The target is a Cyanophyceae acetyltransferase.

Target sequence: MKHLLSYTIRLPSNVKVHPSSEFVLPNLVFKPGCSVNIDEHSQVPGSLIFDRENATISIGKRVFMNGNLIAAKSIEIGDDVMISWSVTIVDHNSHAVSFSQRSKDVMNWQLGKKDWTHVKVAPIKICNKVWIGFNSIVLKGVTIGEGAVVAAGSVVTKDVPAWTIVGGNPSRVIREIPENER

Starting minibinder: SEALVKQLLARAKKKVLKKFPSVESIDFDYEIDDGDPSLVTIDAEVDVSDDIIDDVREYIYDFLAEEAGQ

Predicted structure:
Amino acid sequence: MKHLLSYTIRLPSNVKVHPSSEFVLPNLVFKPGCSVNIDEHSQVPGSLIFDRENATISIGKRVFMNGNLIAAKSIEIGDDVMISWSVTIVDHNSHAVSFSQRSKDVMNWQLGKKDWTHVKVAPIKICNKVWIGFNSIVLKGVTIGEGAVVAAGSVVTKDVPAWTIVGGNPSRVIREIPENER
Amino acid sequence: SEALVKQLLARAKKKVLKKFPSVESIDFDYEIDDGDPSLVTIDAEVDVSDDIIDDVREYIYDFLAEEAGQ
């Protein structure tokens, strides 16, 4: 016997995912005005977390992203990027270092509010052909150059030159990747 | 966004048919509100016995609520 059922739900309106790509909707923490774009042939089992309104996450073609992208402004991932498990990419410092500037943040948080005035926020860009090893952290304002490799367990605090391997906490260049391996 | 709704409904269909083998068919349709593009109305036509339809209704509701409200 045929039955007619009806439901009304609310879904994020600015999420574009190419039909050839996959992501995990329950791992998306969305806020008003934010947008997600995932281009073709990408697999995104990781988490996409917006901490502030009007932020953007962009993921290019043929990306594997099994980390956590935490955005207050902009995280851009290019093409042919691999981001391993337990990687954290966060474009903001969360709170001000000064206690007087952050002293109300915990109580405000319970009220559903966050004062961003004194929080440092700067966009992150992961260029094409980058590989970020597991358990690494990429901090605000960093650009990781084309073809770079971030060794597992690294904390990236500054820009990474193209075609280099970096590692450590804070990360530093270990060596260049020779042209015949590009 | 239309891609989100289609992906969600494809997953819902697979889960319903697996959970309730006696469902003969389930077909989804949807409409994204013209004035509020975050608001989606979903209609399901389910071919199953009257004994099970309330369980199917609740299962679909729980799935949609978890996916949308998480």

All structures and binding effects described here are predictions, not measurements.

## Mutant 1: V5D

Binder V5, in the first helix, only grazes target L11. Judged against the running best, here the starting design, the V5D mutant's predicted hold on the target is looser. The model cannot place it with confidence, so there are no new contacts to read. A carboxylate may be costly so close to a leucine, or it may unsettle the binder's own fold.

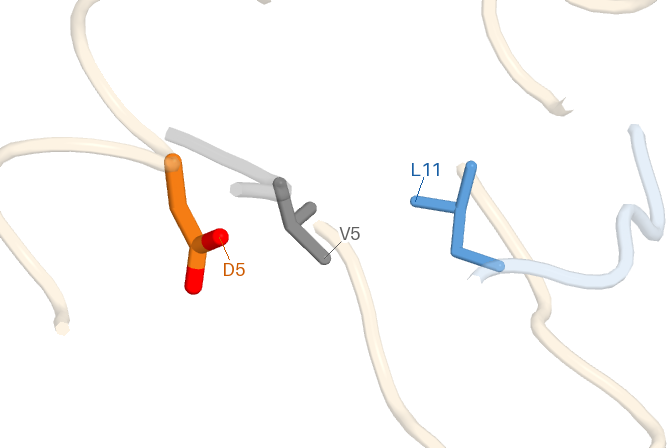
V5D beside target L11, with the mutant laid onto the earlier pose, the old side chain in gray, the new in orange and the target residue in blue. These views use one predicted model apiece and draw its polar contacts as dashes; the text goes by what most predictions agree on, which may be fewer bonds.

## Mutant 2: D43V/A44W/E45M

In the binder's second strand, D43 hydrogen-bonds to target S6, A44 pairs backbones with target L5, and E45 lies against target K2 and L4, salt-bridging the lysine. Given these mutations, the model would expect diminished binding. W44 keeps the pairing and spreads over target L5 to Y7, while V43 meets target L4 and M45 covers target K2 to L4. Both acids' polar contacts disappear, and binder V46 and I53 leave target L5. The indole may crowd its neighbors, but its effect is not isolated.

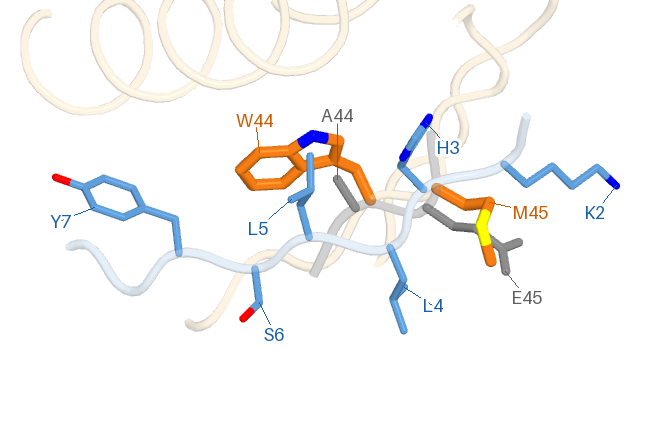
A44W and E45M along target K2 to Y7.

## Mutant 3: Q7V/I42V/A44I

Binder Q7, in the first helix, rests on target F23. On the strand, I42 pairs with target Y7 and touches target I9, and A44 pairs with target L5. Taking the three mutations together, predicted binding roughly holds. V7 still meets F23, V42 no longer reaches I9, and I44 adds side-chain contact with L5. Gains and losses plausibly cancel, and the starting design stays.

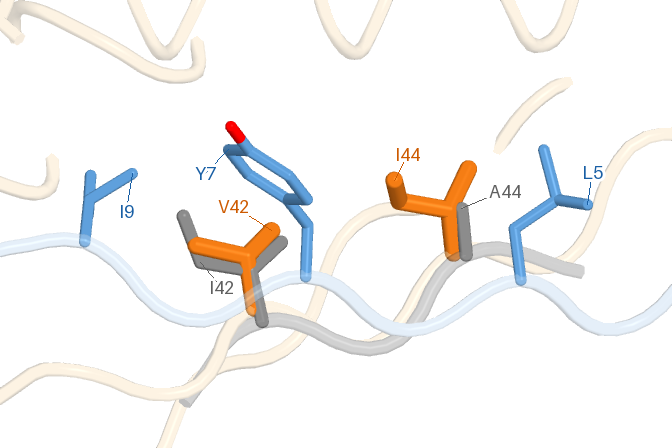
I42V and A44I with target L5, Y7 and I9.

## Mutant 4: P37Q/D43Y/A44I

Binder P37, in the loop before the second strand, sits against target S13; D43 bonds to target S6 and A44 to the backbone of target L5. After these mutations, the computed affinity is about the same, and none is kept. Q37 only skims S13, Y43 leans on S6 without the hydrogen bond, and I44 again reaches L5. Binder V46 and I53 lose that leucine, so the isoleucine may merely redistribute the packing.

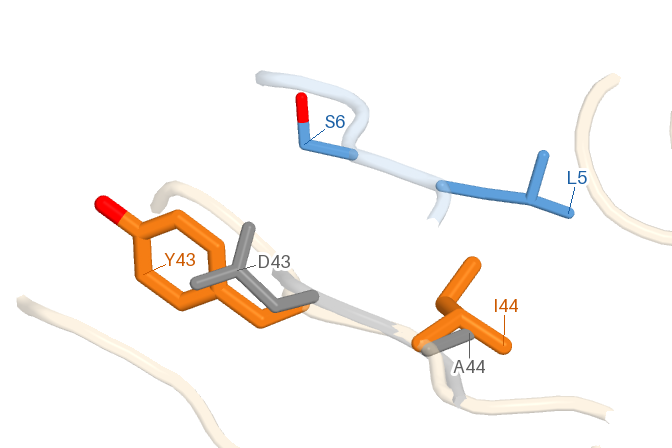
A44I and D43Y with target L5 and S6.

## Mutant 5: S38L/R57L

Binder loop residue S38 hydrogen-bonds to target R10 and pairs backbones with target L11. R57, in the binder's second helix, contacts target L5 and bonds through its backbone to target Y7. The predicted consequence of the two leucines is weakened binding. No reliable pose emerges, so contacts cannot tell us which mutation is responsible.

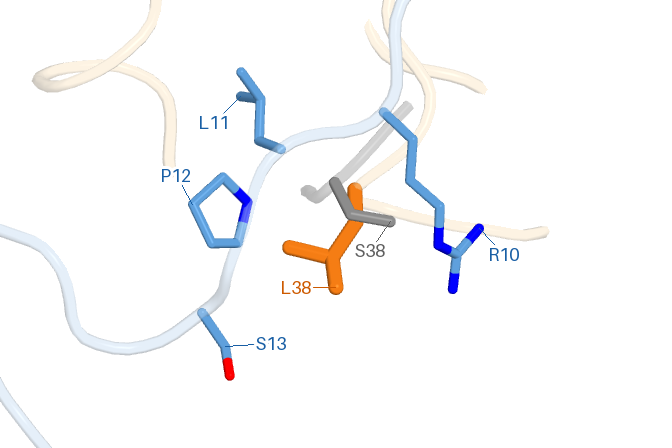
S38L with target R10, L11, P12 and S13.

## Mutant 6: T41S/E45Y

On the binder strand, T41 lightly brushes target S6 to T8, while E45 touches target L4 and salt-bridges target K2. This mutant is expected to bind about as strongly as the running best, which stays in place. S41 remains marginal, and Y45 lies on L4 but gives up K2. The salt bridge looks dispensable, at least with a tyrosine packing in its place.

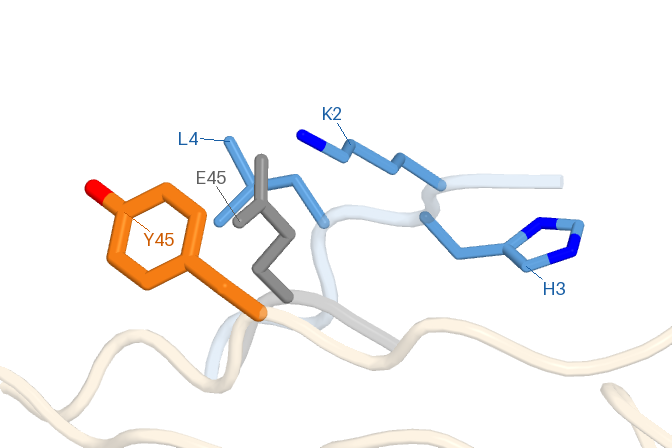
E45Y with target K2, H3 and L4.

## Mutant 7: S38G/V48T

Binder S38 bonds to target R10 and L11, and at the strand's far end the V48 backbone bonds to target M1 and H3. Against the running best, the modelled hold is neither clearly firmer nor looser, and the pair is dropped. The R10 hydrogen bond goes, as does one from binder S1 to target V15, but both mutated positions retain their backbone bonds. Those probably matter more here than the serine hydroxyl.

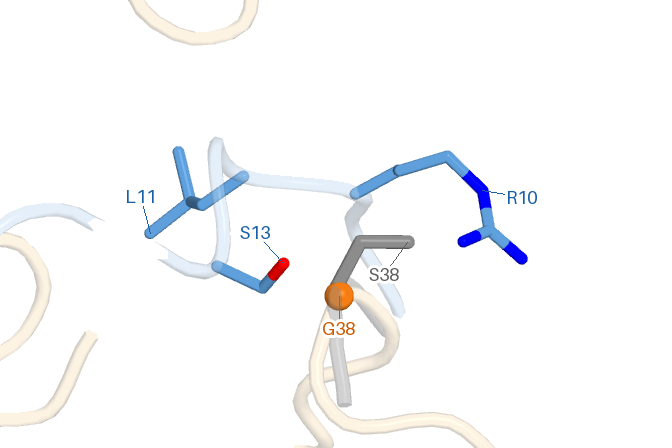
S38G with target R10, L11 and S13.

## Mutant 8: A3S/E67Q

Binder A3, early in the first helix, is just within reach of target V17, and E67, late in the second, rests on target P26. Given A3S/E67Q, the model would expect improved binding, and this becomes the running best. S3 hydrogen-bonds to the V17 backbone and Q67 stays on P26, though binder Q7 slips off target F23. The new bond is an attractive explanation, but removing the charge at 67 could also contribute.

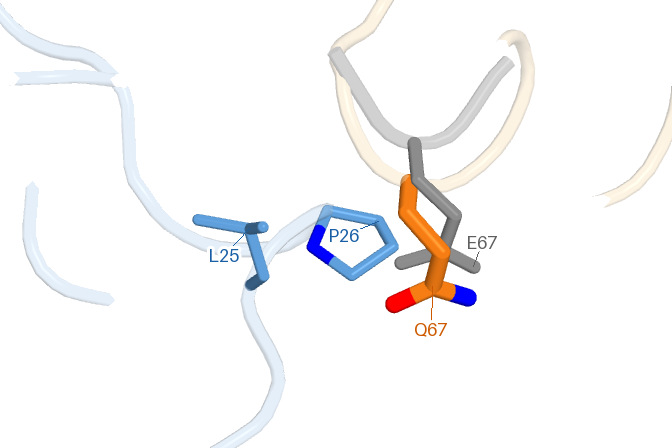
E67Q with target L25 and P26.

## Mutant 9: Y61L

Binder Y61, in the second helix, lies against target Y7. With leucine there, predicted binding holds about level, and the tyrosine is retained. L61 also contacts Y7, suggesting that a hydrophobic side chain suffices without being aromatic.

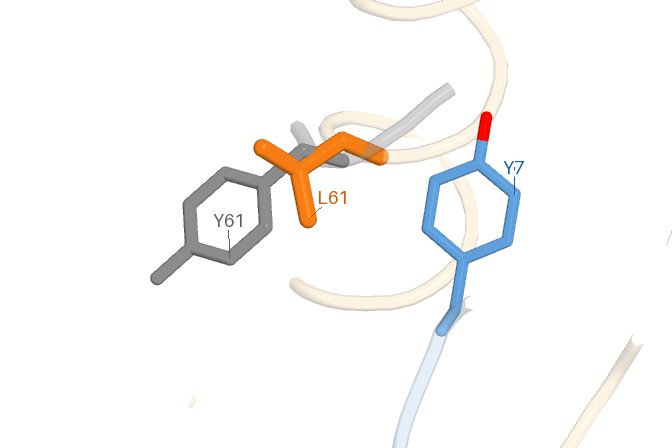
Y61L with target Y7.

## Mutant 10: Q7N/S38Q/A44L

Binder Q7 now only skims target V17, H18, P19 and S21; S38 bonds to target R10 and L11, and A44 pairs with target L5. After these mutations, the predicted affinity is higher, and all three are carried forward. N7 settles on V17 and hydrogen-bonds to the backbones of H18 and S21. Q38 loses the R10 bond, but it and L44 keep their backbone pairing and add side-chain contact with L11 and L5, respectively. The shorter amide seems to fit the target loop well, although the credit cannot be divided.

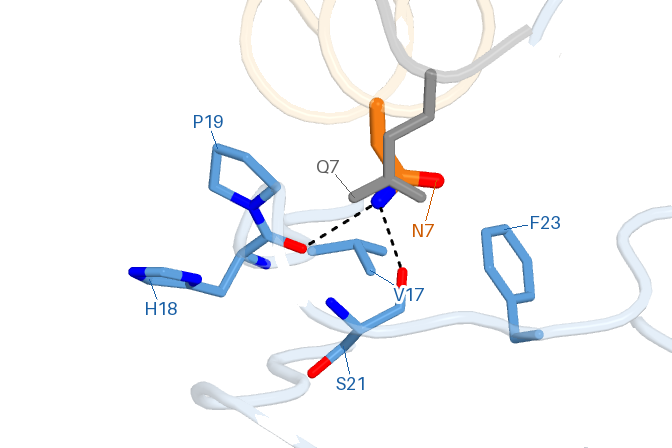
Q7N with target V17, H18, P19, S21 and F23.

## Mutant 11: V40L/A65Y

Binder strand residue V40 pairs with target I9, and A65, in the second helix, hardly reaches target Y7. The computed consequence of enlarging both is greatly weakened binding. L40 adds contact with target L11, and Y65 meets I9 and bonds to the backbone of target T8. However, binder T41 and Y61 lose their hydrogen bonds to the target strand, and L44 moves from target L5 to Y7. The extra bulk may disturb an already close fit.

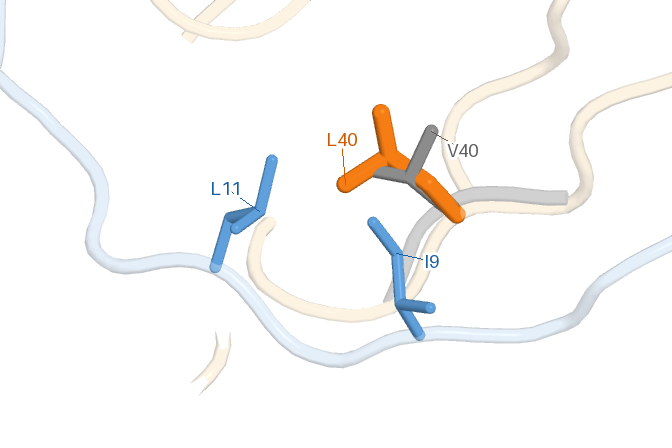
V40L with target I9 and L11.

## Mutant 12: V46D

Binder V46 pairs its backbone with target H3. The aspartate mutant is predicted to bind far more weakly than the running best. The pose shifts, leaving D46 unpaired and only grazing target M1, and even distant binder Q38 lets go of target L11. New salt bridges from binder K14 to target E22 and binder D29 to target K2 do not compensate. Aspartate is a poor strand former and costly to bury, and either could undo the pairing.

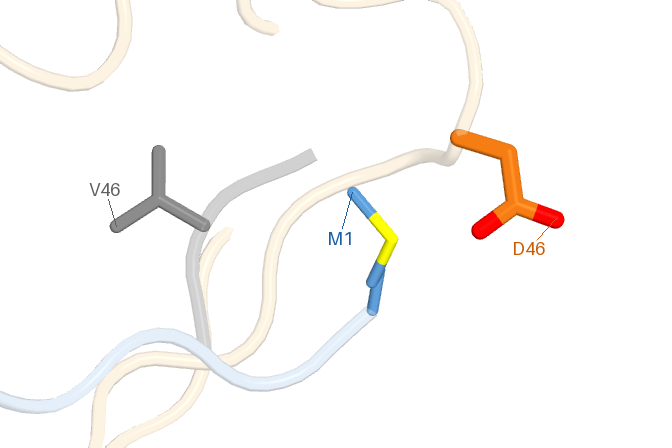
V46D with target M1, the old binder laid onto the new pose.

## Mutant 13: K14R

Binder K14, in the first helix, has no persistent contact with the target. Judged against the running best, the K14R mutant's predicted hold is firmer, and the mutation is kept. R14 hydrogen-bonds to the backbone of target P19 and salt-bridges target E22, which also gains a bridge from binder R11. Since the charge is unchanged, the benefit probably comes from the guanidinium's reach and its several hydrogen-bond donors.

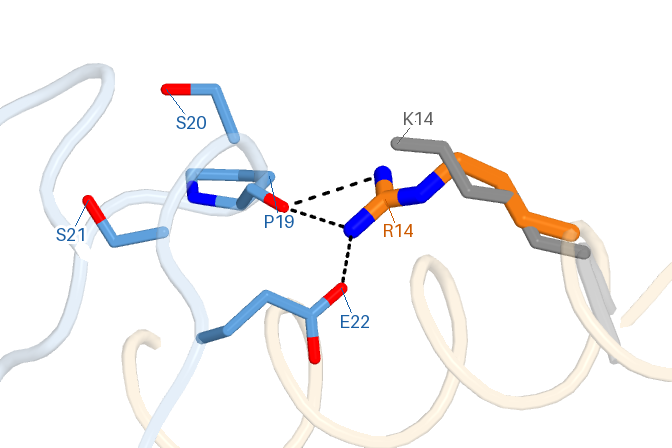
K14R with target P19, S20, S21 and E22.

## Mutant 14: D36G/Y61Q/A68S

Binder loop residue D36 salt-bridges target R10. In the second helix, Y61 covers target S6 and Y7 and bonds to the S6 backbone, while A68 touches target I9. Given these mutations, the model would expect sharply diminished binding. G36 makes no lasting contact, Q61 keeps only Y7, and S68 merely brushes R10. Farther away, binder R11 loses its bridge to target E22, and R14 its bond to target P19. Lost charge pairing, a floppier loop and a more polar helix face could each play a part.

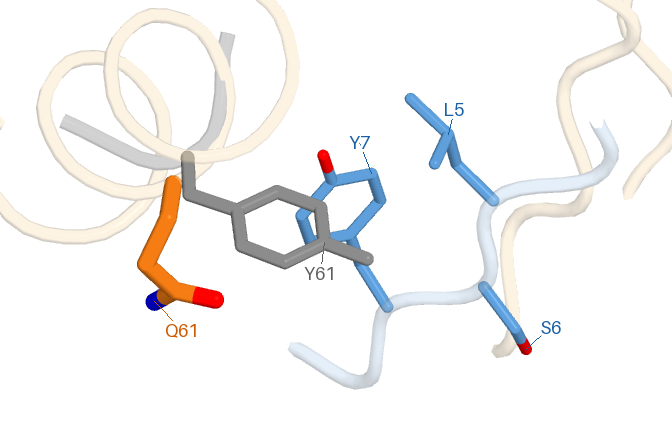
Y61Q with target L5, S6 and Y7.

## Mutant 15: S3M

Binder S3 touches target K16 and hydrogen-bonds to the backbone of target V17. With methionine, modelled binding essentially holds, and the serine stays. M3 gives up the bond but stretches along target K16, V17 and H18, so broader packing apparently makes up the difference.

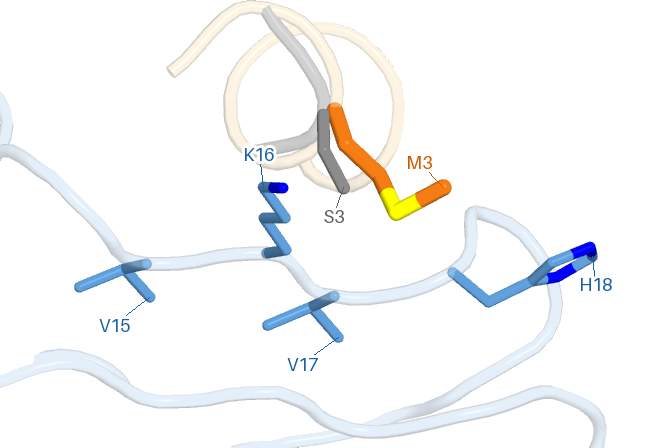
S3M with target V15, K16, V17 and H18.

## Mutant 16: V5A/L8Q

In the binder's first helix, V5 grazes target L11 and L8 sits against it. After V5A/L8Q, the computed affinity is much lower. A5 has no stable target contact, and Q8 leaves L11 to bond with the backbone of target G46. Binder R11 also loses its bridge to target E22, and A68 its contact with target I9. As with V5D, the likely cost is lost hydrophobic packing near L11, at the interface or within the binder.

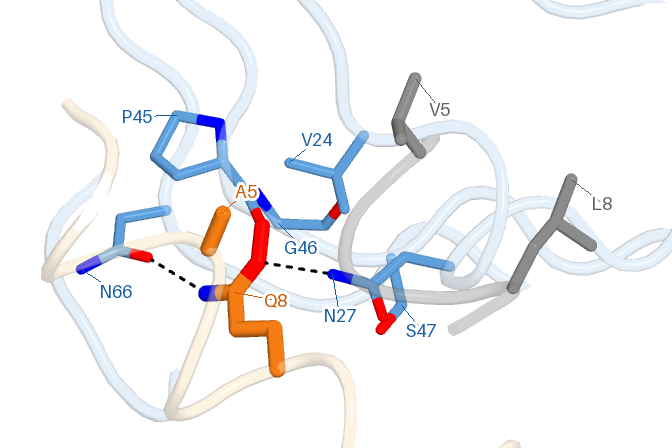
L8Q and V5A with target V24, N27, P45, G46, S47 and N66, the old binder laid onto the new pose.

## The best design and what the predictions favor

The best design is mutant 13, which carries A3S/Q7N/K14R/S38Q/A44L/E67Q. It is predicted to bind far better than the start, with a confidently modelled interface.

Final sequence: SESLVKNLLARAKRKVLKKFPSVESIDFDYEIDDGDPQLVTIDLEVDVSDDIIDDVREYIYDFLAEQAGQ

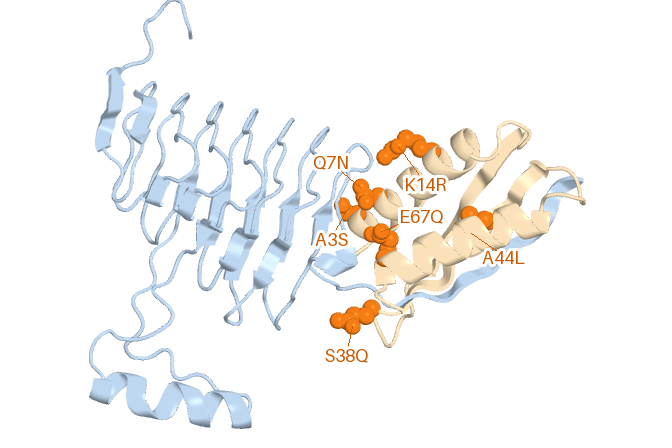
The whole final complex, with the target in pale blue, the binder in pale orange and side chains that differ from the start as orange spheres.

The predictions favor a binder whose backbone, at 38, 40, 42, 44, 46 and 48, pairs along target M1 to L11. Several side chains on this stretch can vary, but valine is much preferred to aspartate at 46. At 44, leucine or isoleucine fits against target L5, whereas tryptophan appears only in a mutant predicted to be weaker.

On the binder's first helix, they favor hydrophobic L4, V5 and L8 near target L11, together with polar side chains that engage target V17 to E22: asparagine at 7, arginines at 11 and 14, and serine at 3, where methionine does about as well. Only K14R is shown to help on its own. Elsewhere, the best design keeps D36 opposite target R10, nonpolar surface at 61, 64 and 68 over target Y7 and I9, and Q67 beside target L25.

The predictions disfavor aspartate at binder 5 or 46, as well as the combinations that strip hydrophobicity from 5 and 8, add bulk at 40 and 65, put leucines at 38 and 57, or pare back the contacts of 36, 61 and 68. New contacts seem to pay best when the existing strand pairing and the packing around it largely survive.